The target is a UPF0033 domain-containing protein from Pasteurellaceae, and the sequence shown may be a single domain of it. The binding site spans its N-terminal strand, a nearby helix and adjoining loops.

Target sequence: MDYQLDTRNYRCPLPLLMIKKALSTLTEDDSLLVLISTETAIKDIEQLCGTLNCFCQQNEDRSFILYKRSK

Starting nanobody (VHH): EVQLVESGGGLVQPGGSLTLSCAASGFTSDIDFMAWYRQAPGKKRELVAGIFSFGVTLYMDSVKGRFTISRDNAKNSVYLQMNSLRAEDTAVYYCAASDSPFDGPGYWGQGTLVTVSS

In silico complex, binder last:
Amino acid sequence: MDYQLDTRNYRCPLPLLMIKKALSTLTEDDSLLVLISTETAIKDIEQLCGTLNCFCQQNEDRSFILYKRSK
Amino acid sequence: EVQLVESGGGLVQPGGSLTLSCAASGFTSDIDFMAWYRQAPGKKRELVAGIFSFGVTLYMDSVKGRFTISRDNAKNSVYLQMNSLRAEDTAVYYCAASDSPFDGPGYWGQGTLVTVSS
Repeated sequence: MDYQLDTRNYRCPLPLLMIKKALSTLTEDDSLLVLISTETAIKDIEQLCGTLNCFCQQNEDRSFILYKRSK
Repeated sequence: EVQLVESGGGLVQPGGSLTLSCAASGFTSDIDFMAWYRQAPGKKRELVAGIFSFGVTLYMDSVKGRFTISRDNAKNSVYLQMNSLRAEDTAVYYCAASDSPFDGPGYWGQGTLVTVSS
């Protein structure tokens, strides 16, 4: 299933916490489109994905698609 | 002591509407995230919609625009307005809650059946 999370109205650390919570509610078959503001550092999103062992792919300038890894 | 009680399920025709309600009780801390999941026979339980205590919502793409989640923090209640219902929306709908910002839902209701059939 495809899901969408809009974090653009929130400041650090809320966007990272929202992403972590949303991923905890999803499975390997799900994708998460995340919209971020200019105040959210792209490096922080990439680091979070590495820590959570998920795939992340920049979709557009201020958005990412995240996938949980099956392992 | 922690309890989630769903109501509002039933039989409805395609194109119809239902409102699901869930009341949470017994929590000693604020509820961070409330959600509706659904499970059809032979299928995995899937997240339909979720809402954070500060009002941000998360939707499955296939229900976005048809379903609206809302919550009343004073009552620790969450609602799912379901419009333009389709046969594929037939499932048992479960209320779920999390009191942790890091973990998924740890509390679940018993479920309420929604059947969409002509």

Residues are numbered sequentially along each chain, not by an antibody scheme. Structures and outcomes are computed rather than measured, with each substitution judged from its predicted interface. Every variant is built on and compared with the baseline, the best design so far.

## Variant 1: G104P

In the G104P variant, the binder's predicted hold on the target is essentially unchanged. The CDR3 glycine makes a backbone hydrogen bond to target S24, whereas proline only grazes that helix residue. The bond appears dispensable, and the baseline stays.

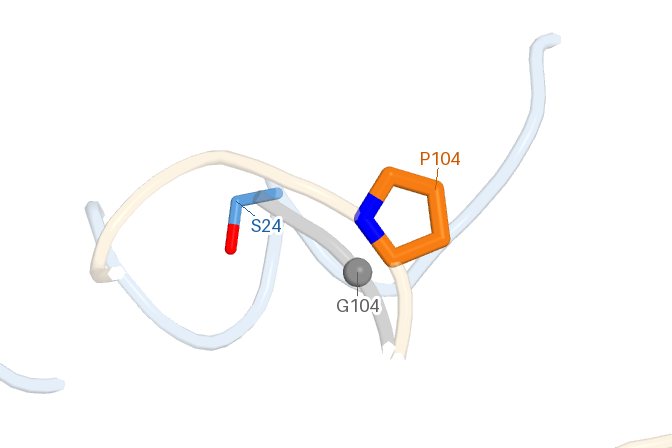
G104P beside target S24, with the old binder overlaid on the new pose (old side chain gray, new orange, target residues blue). Dashes in these pictures mark polar contacts in a single prediction; only those that persist from model to model count as bonds in the text.

## Variant 2: Y59I

The Y59I variant is predicted to bind more strongly than the baseline. In CDR2, tyrosine hardly reaches the target's N-terminal strand, while isoleucine pairs backbone to backbone with target Q4. Binder F54 also gains a backbone hydrogen bond to target Y10 and contact with target L14. Beta-branched isoleucine favors extended backbones, which may suit strand pairing. Y59I is carried forward.

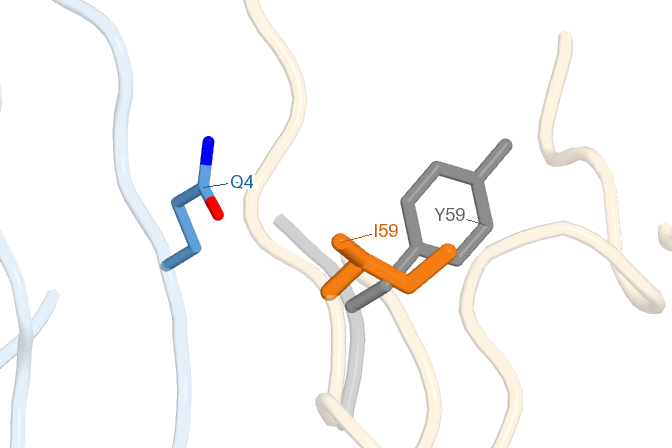
Y59I beside target Q4.

## Variant 3: V56A

Against the baseline, V56A wins on predicted binding by a large margin. Alanine keeps this CDR2 position against target Y10 and M18 and adds a backbone hydrogen bond to Y10, while binder F54 loses its own. The smaller side chain plausibly lets the loop settle closer. V56A joins the baseline.

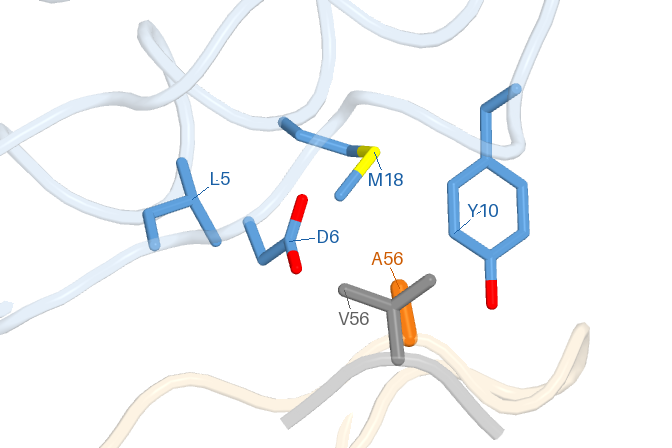
V56A among target L5, D6, Y10 and M18.

## Variant 4: D103L

For D103L, predicted affinity is flat. Either CDR3 residue bonds to target K21 through the backbone, which may explain why the side chain matters little. A salt bridge appears between binder D32 and target K21 without evident benefit. The baseline keeps aspartate.

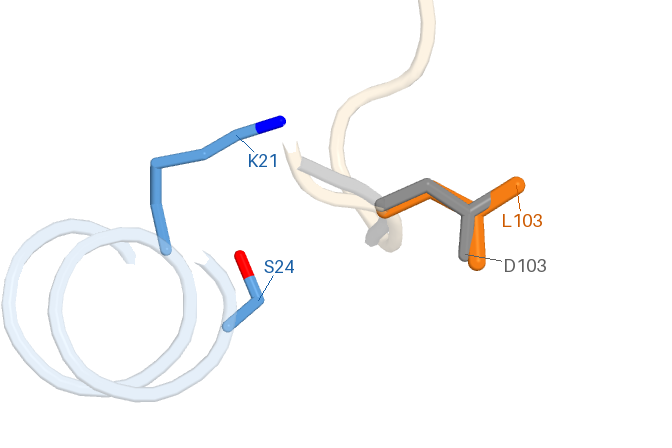
D103L near target K21 and S24.

## Variant 5: L58K

If the binder acquires L58K, the complex is expected to be far less stable. The CDR2 leucine rests against target L5 and A22, between strand and helix. The lysine variant cannot be placed reliably, so its contacts are unknown, but burying a charge in this nonpolar patch is probably costly. Leucine stays.

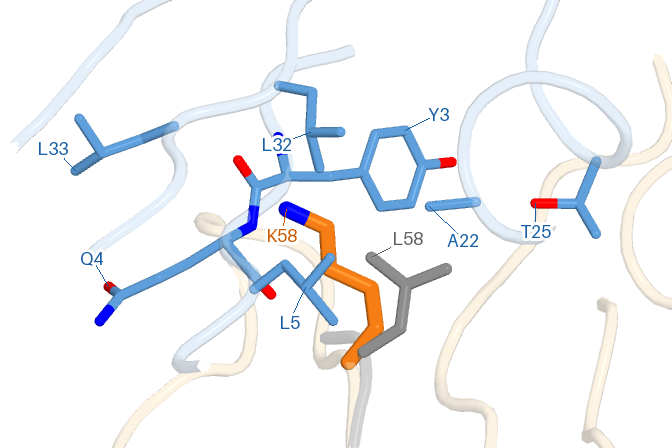
L58K overlaid on the earlier design's pose, with target residues including L5, A22 and L32.

## Variant 6: F54G, S98N, P101G

With F54G, S98N and P101G together, modelled binding holds steady. Glycine at CDR2 position 54 trades packing against target Y10, L14 and M18 for a backbone hydrogen bond to Y10. In CDR3, N98 loses serine's hydrogen bond to target K21, and G101 makes no lasting contact.

Target K21 also exchanges its bonds with binder S100 and D103 for bonds with binder D32 and F102, so gains may offset losses. The baseline stands.

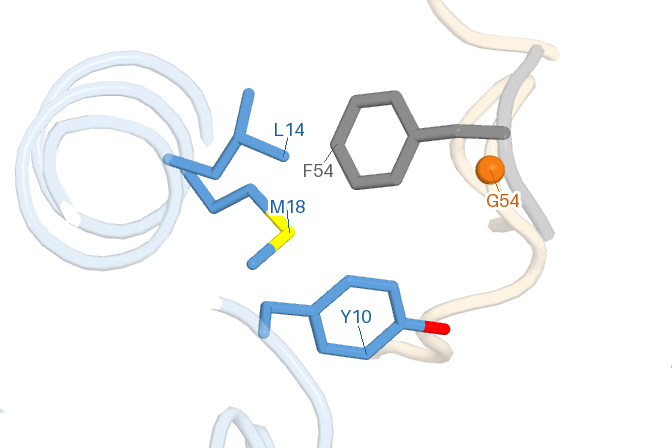
F54G beside target Y10, L14 and M18.

## Variant 7: F54G, I59Y, P101F

In the variant combining F54G, I59Y and P101F, the binder's predicted hold is weaker. Binder G54 again trades packing for a backbone bond to target Y10, binder Y59 keeps the pairing with target Q4, and binder F101 finds no steady partner. This combination cannot assign blame to any one substitution, and none is kept.

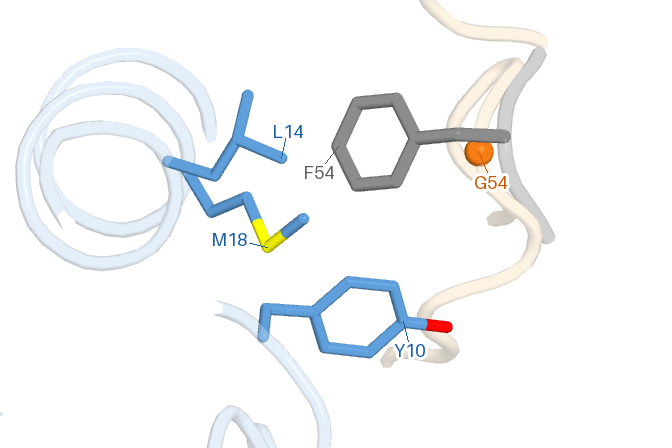
F54G with target Y10, L14 and M18.

## Variant 8: A56M

The A56M variant is predicted to be a weaker binder than the baseline. Methionine retains alanine's contacts and reaches target L5, but binder F54 loses its packing against target Y10 and L14, as does binder F33 against target K21. The extra bulk seems to displace other parts of the interface. Alanine remains.

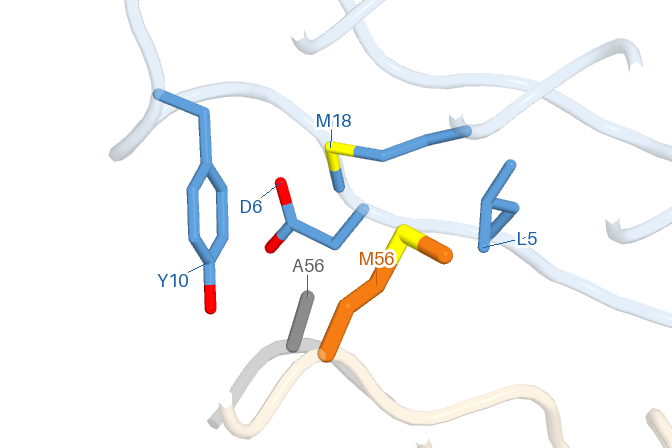
A56M among target L5, D6, Y10 and M18.

## Variant 9: I59Y

Against the baseline, I59Y likely loses on predicted binding. Binder K64 loses its hydrogen bond to target Q4, while binder D32 gains a salt bridge to target K21. Tyrosine preserves the backbone pairing with target Q4, so that bond alone cannot explain isoleucine's advantage. Isoleucine is retained.

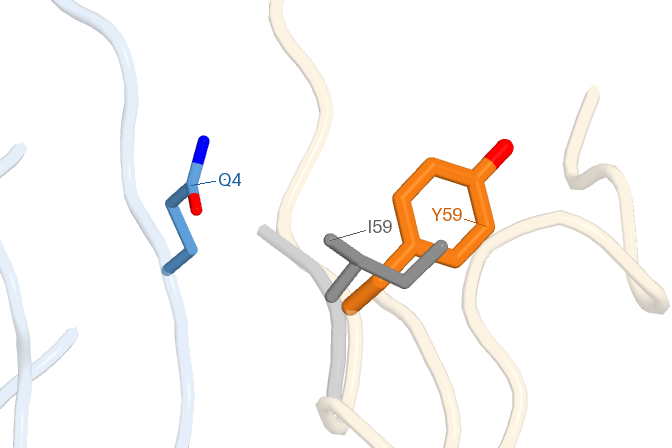
I59Y beside target Q4.

## Variant 10: D103E

Computed affinity stays level with D103E. The longer acid keeps the backbone hydrogen bond to target K21, and binder D32 again bridges to that lysine. As with leucine, this CDR3 position seems indifferent to the change. The baseline is unaltered.

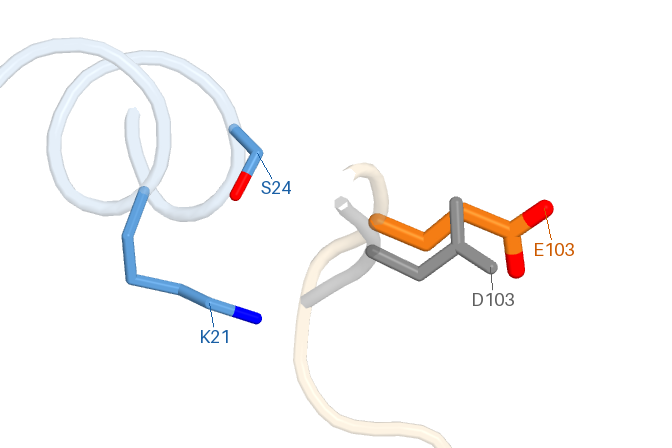
D103E near target K21 and S24.

## Variant 11: A56S

Should the binder acquire A56S, the complex is predicted to be less stable. Serine adds a hydrogen bond to the backbone of target D6 but gives up packing against target M18. A hydroxyl is costly to strip of water, and the new bond may not repay that cost and the lost nonpolar contact. Alanine stays.

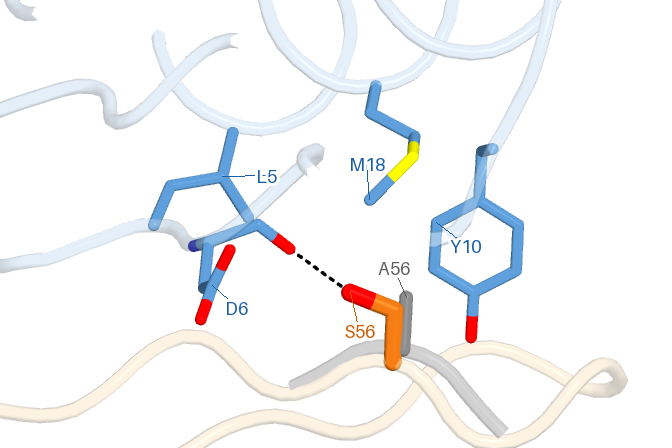
A56S among target L5, D6, Y10 and M18.

## Variant 12: G55A

Trying G55A leaves modelled binding about the same. Glycine and alanine both merely brush target Y10, so this CDR2 position appears to accept a methyl group without putting it to use. The baseline keeps glycine.

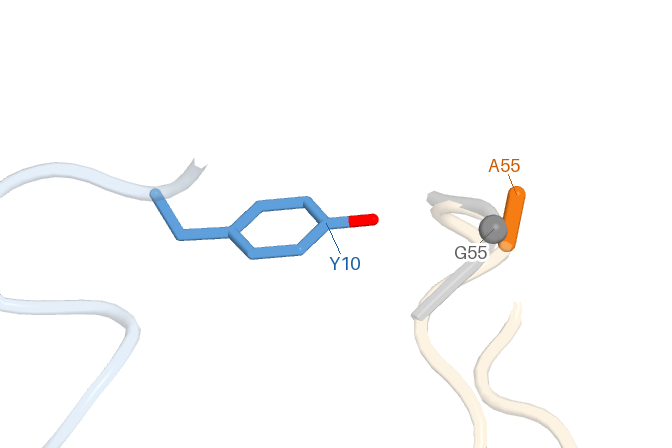
G55A beside target Y10.

## Variant 13: F33W, F52D, S98E

With F33W, F52D and S98E, the binder's predicted grip loosens. In CDR1, W33 keeps contact with target K21 but loses T25. In CDR2, D52 scarcely touches target M18, where phenylalanine lay against both M18 and K21, and binder F54 and L58 also lose packing. The new salt bridge from binder E98 to target K21 apparently cannot compensate, though the individual effects are not separable. None is kept.

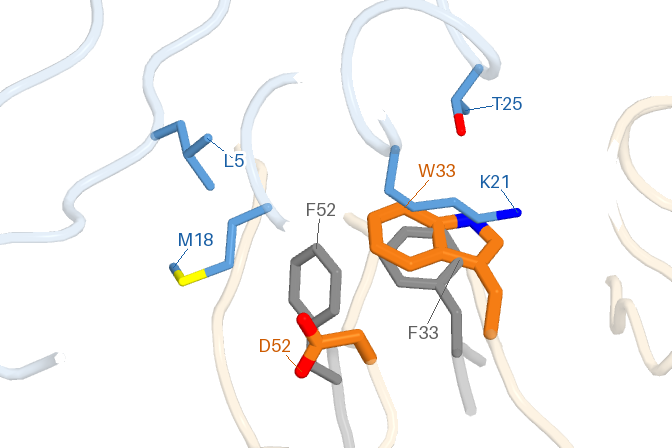
F33W and F52D with target L5, M18, K21 and T25.

## Variant 14: F54E, S100T, G104P

The variant carrying F54E, S100T and G104P is predicted to be a stronger binder than the baseline. Binder E54 still lies against target Y10, L14 and M18, presumably using its methylene groups, and adds a backbone hydrogen bond to Y10. In CDR3, T100 keeps the backbone bond to target K21, and P104 settles against target S24, which glycine only skims in the baseline.

Binder D32 also gains its salt bridge to target K21, and binder F102 a backbone bond to target S24. G104P alone tied on the starting design, and no single substitution can be credited here. All three are carried forward.

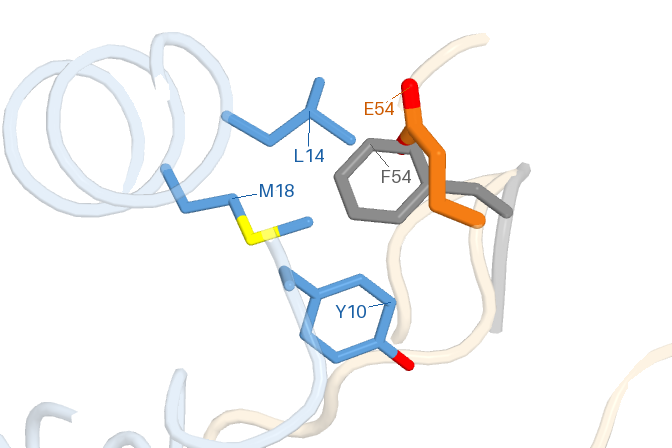
F54E beside target Y10, L14 and M18.

## Variant 15: I59S, T100Y, P105E

Against the baseline, the combination of I59S, T100Y and P105E likely loses on computed binding. Binder S59 still pairs with target Q4, but in CDR3, Y100 drops the backbone bond to target K21 and E105 loses a faint contact with target T25. The bonds just gained by binder D32 and F102 also vanish. CDR3 may be less well seated, though the cause is not isolated. The baseline stands.

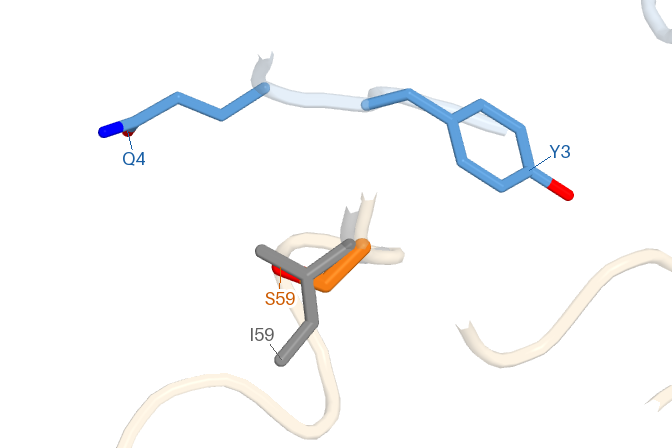
I59S beside target Y3 and Q4.

## Variant 16: F52E

For F52E, predicted affinity goes down. Glutamate still contacts target M18 and K21, but binder E54 loses its bond and packing with target Y10, and binder F33 comes away from target K21. The aromatic ring may support the surrounding interface better than an acid does. Phenylalanine stays.

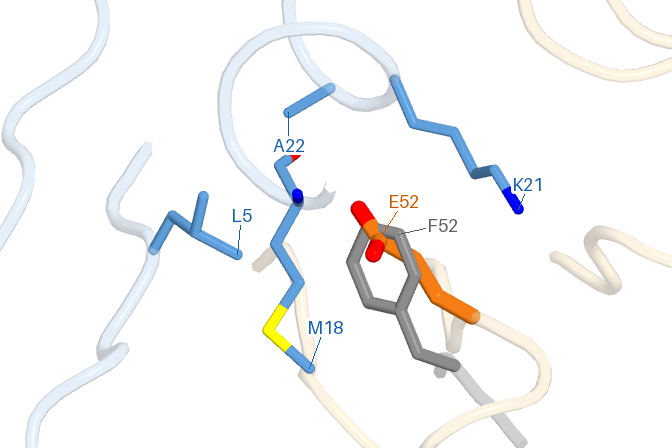
F52E among target L5, M18, K21 and A22.

## Variant 17: L58N, I59Y, F102L

If the binder takes on L58N, I59Y and F102L, the complex is expected to be far less stable. In the baseline, binder L58 covers target L5 and A22, binder I59 pairs with target Q4, and binder F102 leans on target L17 and K20. No trustworthy pose emerges to show what replaces these contacts. The result echoes L58K and I59Y, but each substitution's share is unknown, and none is kept.

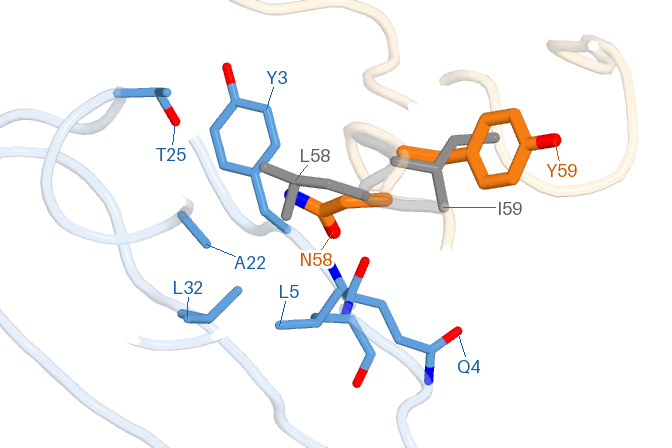
L58N and I59Y overlaid on the earlier design's pose, with target residues including Q4, L5 and A22.

## The resulting design

The best design carries F54E, V56A, Y59I, S100T and G104P. It is predicted to bind far better than the starting nanobody, with moderate confidence in the modelled interface.

Final sequence: EVQLVESGGGLVQPGGSLTLSCAASGFTSDIDFMAWYRQAPGKKRELVAGIFSEGATLIMDSVKGRFTISRDNAKNSVYLQMNSLRAEDTAVYYCAASDTPFDPPGYWGQGTLVTVSS

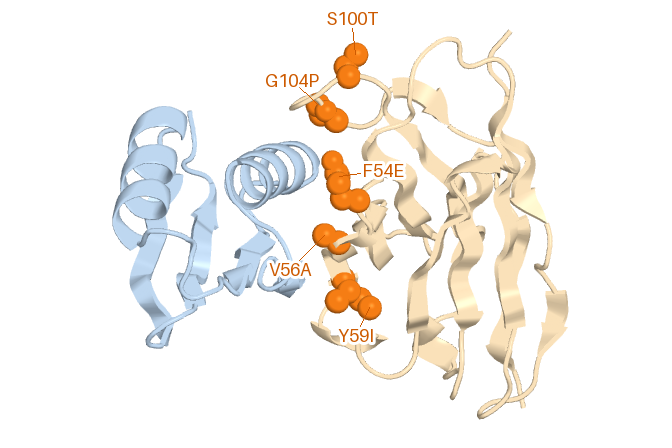
The final complex, with the target pale blue, the binder pale orange and side chains that differ from the start as orange spheres.

## What this target wants

The predictions favor a closely fitted CDR2: small, nonpolar alanine at 56 against target Y10 and M18, leucine at 58 over target L5 and A22, isoleucine at 59 alongside target Q4, and phenylalanine at 52 against target M18 and K21. Binder position 54 need not be aromatic. Framework residues L47, M60, D61 and K64 line the target's N-terminal strand, though their preferences are untested.

On the helix, CDR1 and CDR3 surround target K21 with polar contacts, many through the backbone, while binder F33, F102 and P104 supply packing. Binder positions 55 and 103 tolerate the substitutions tried.

The predictions argue against lysine at binder position 58, an acid at 52, tyrosine at 59, and added bulk or polarity at 56. They generally favor preserving snug nonpolar packing over adding a hydrogen bond or salt bridge at its expense.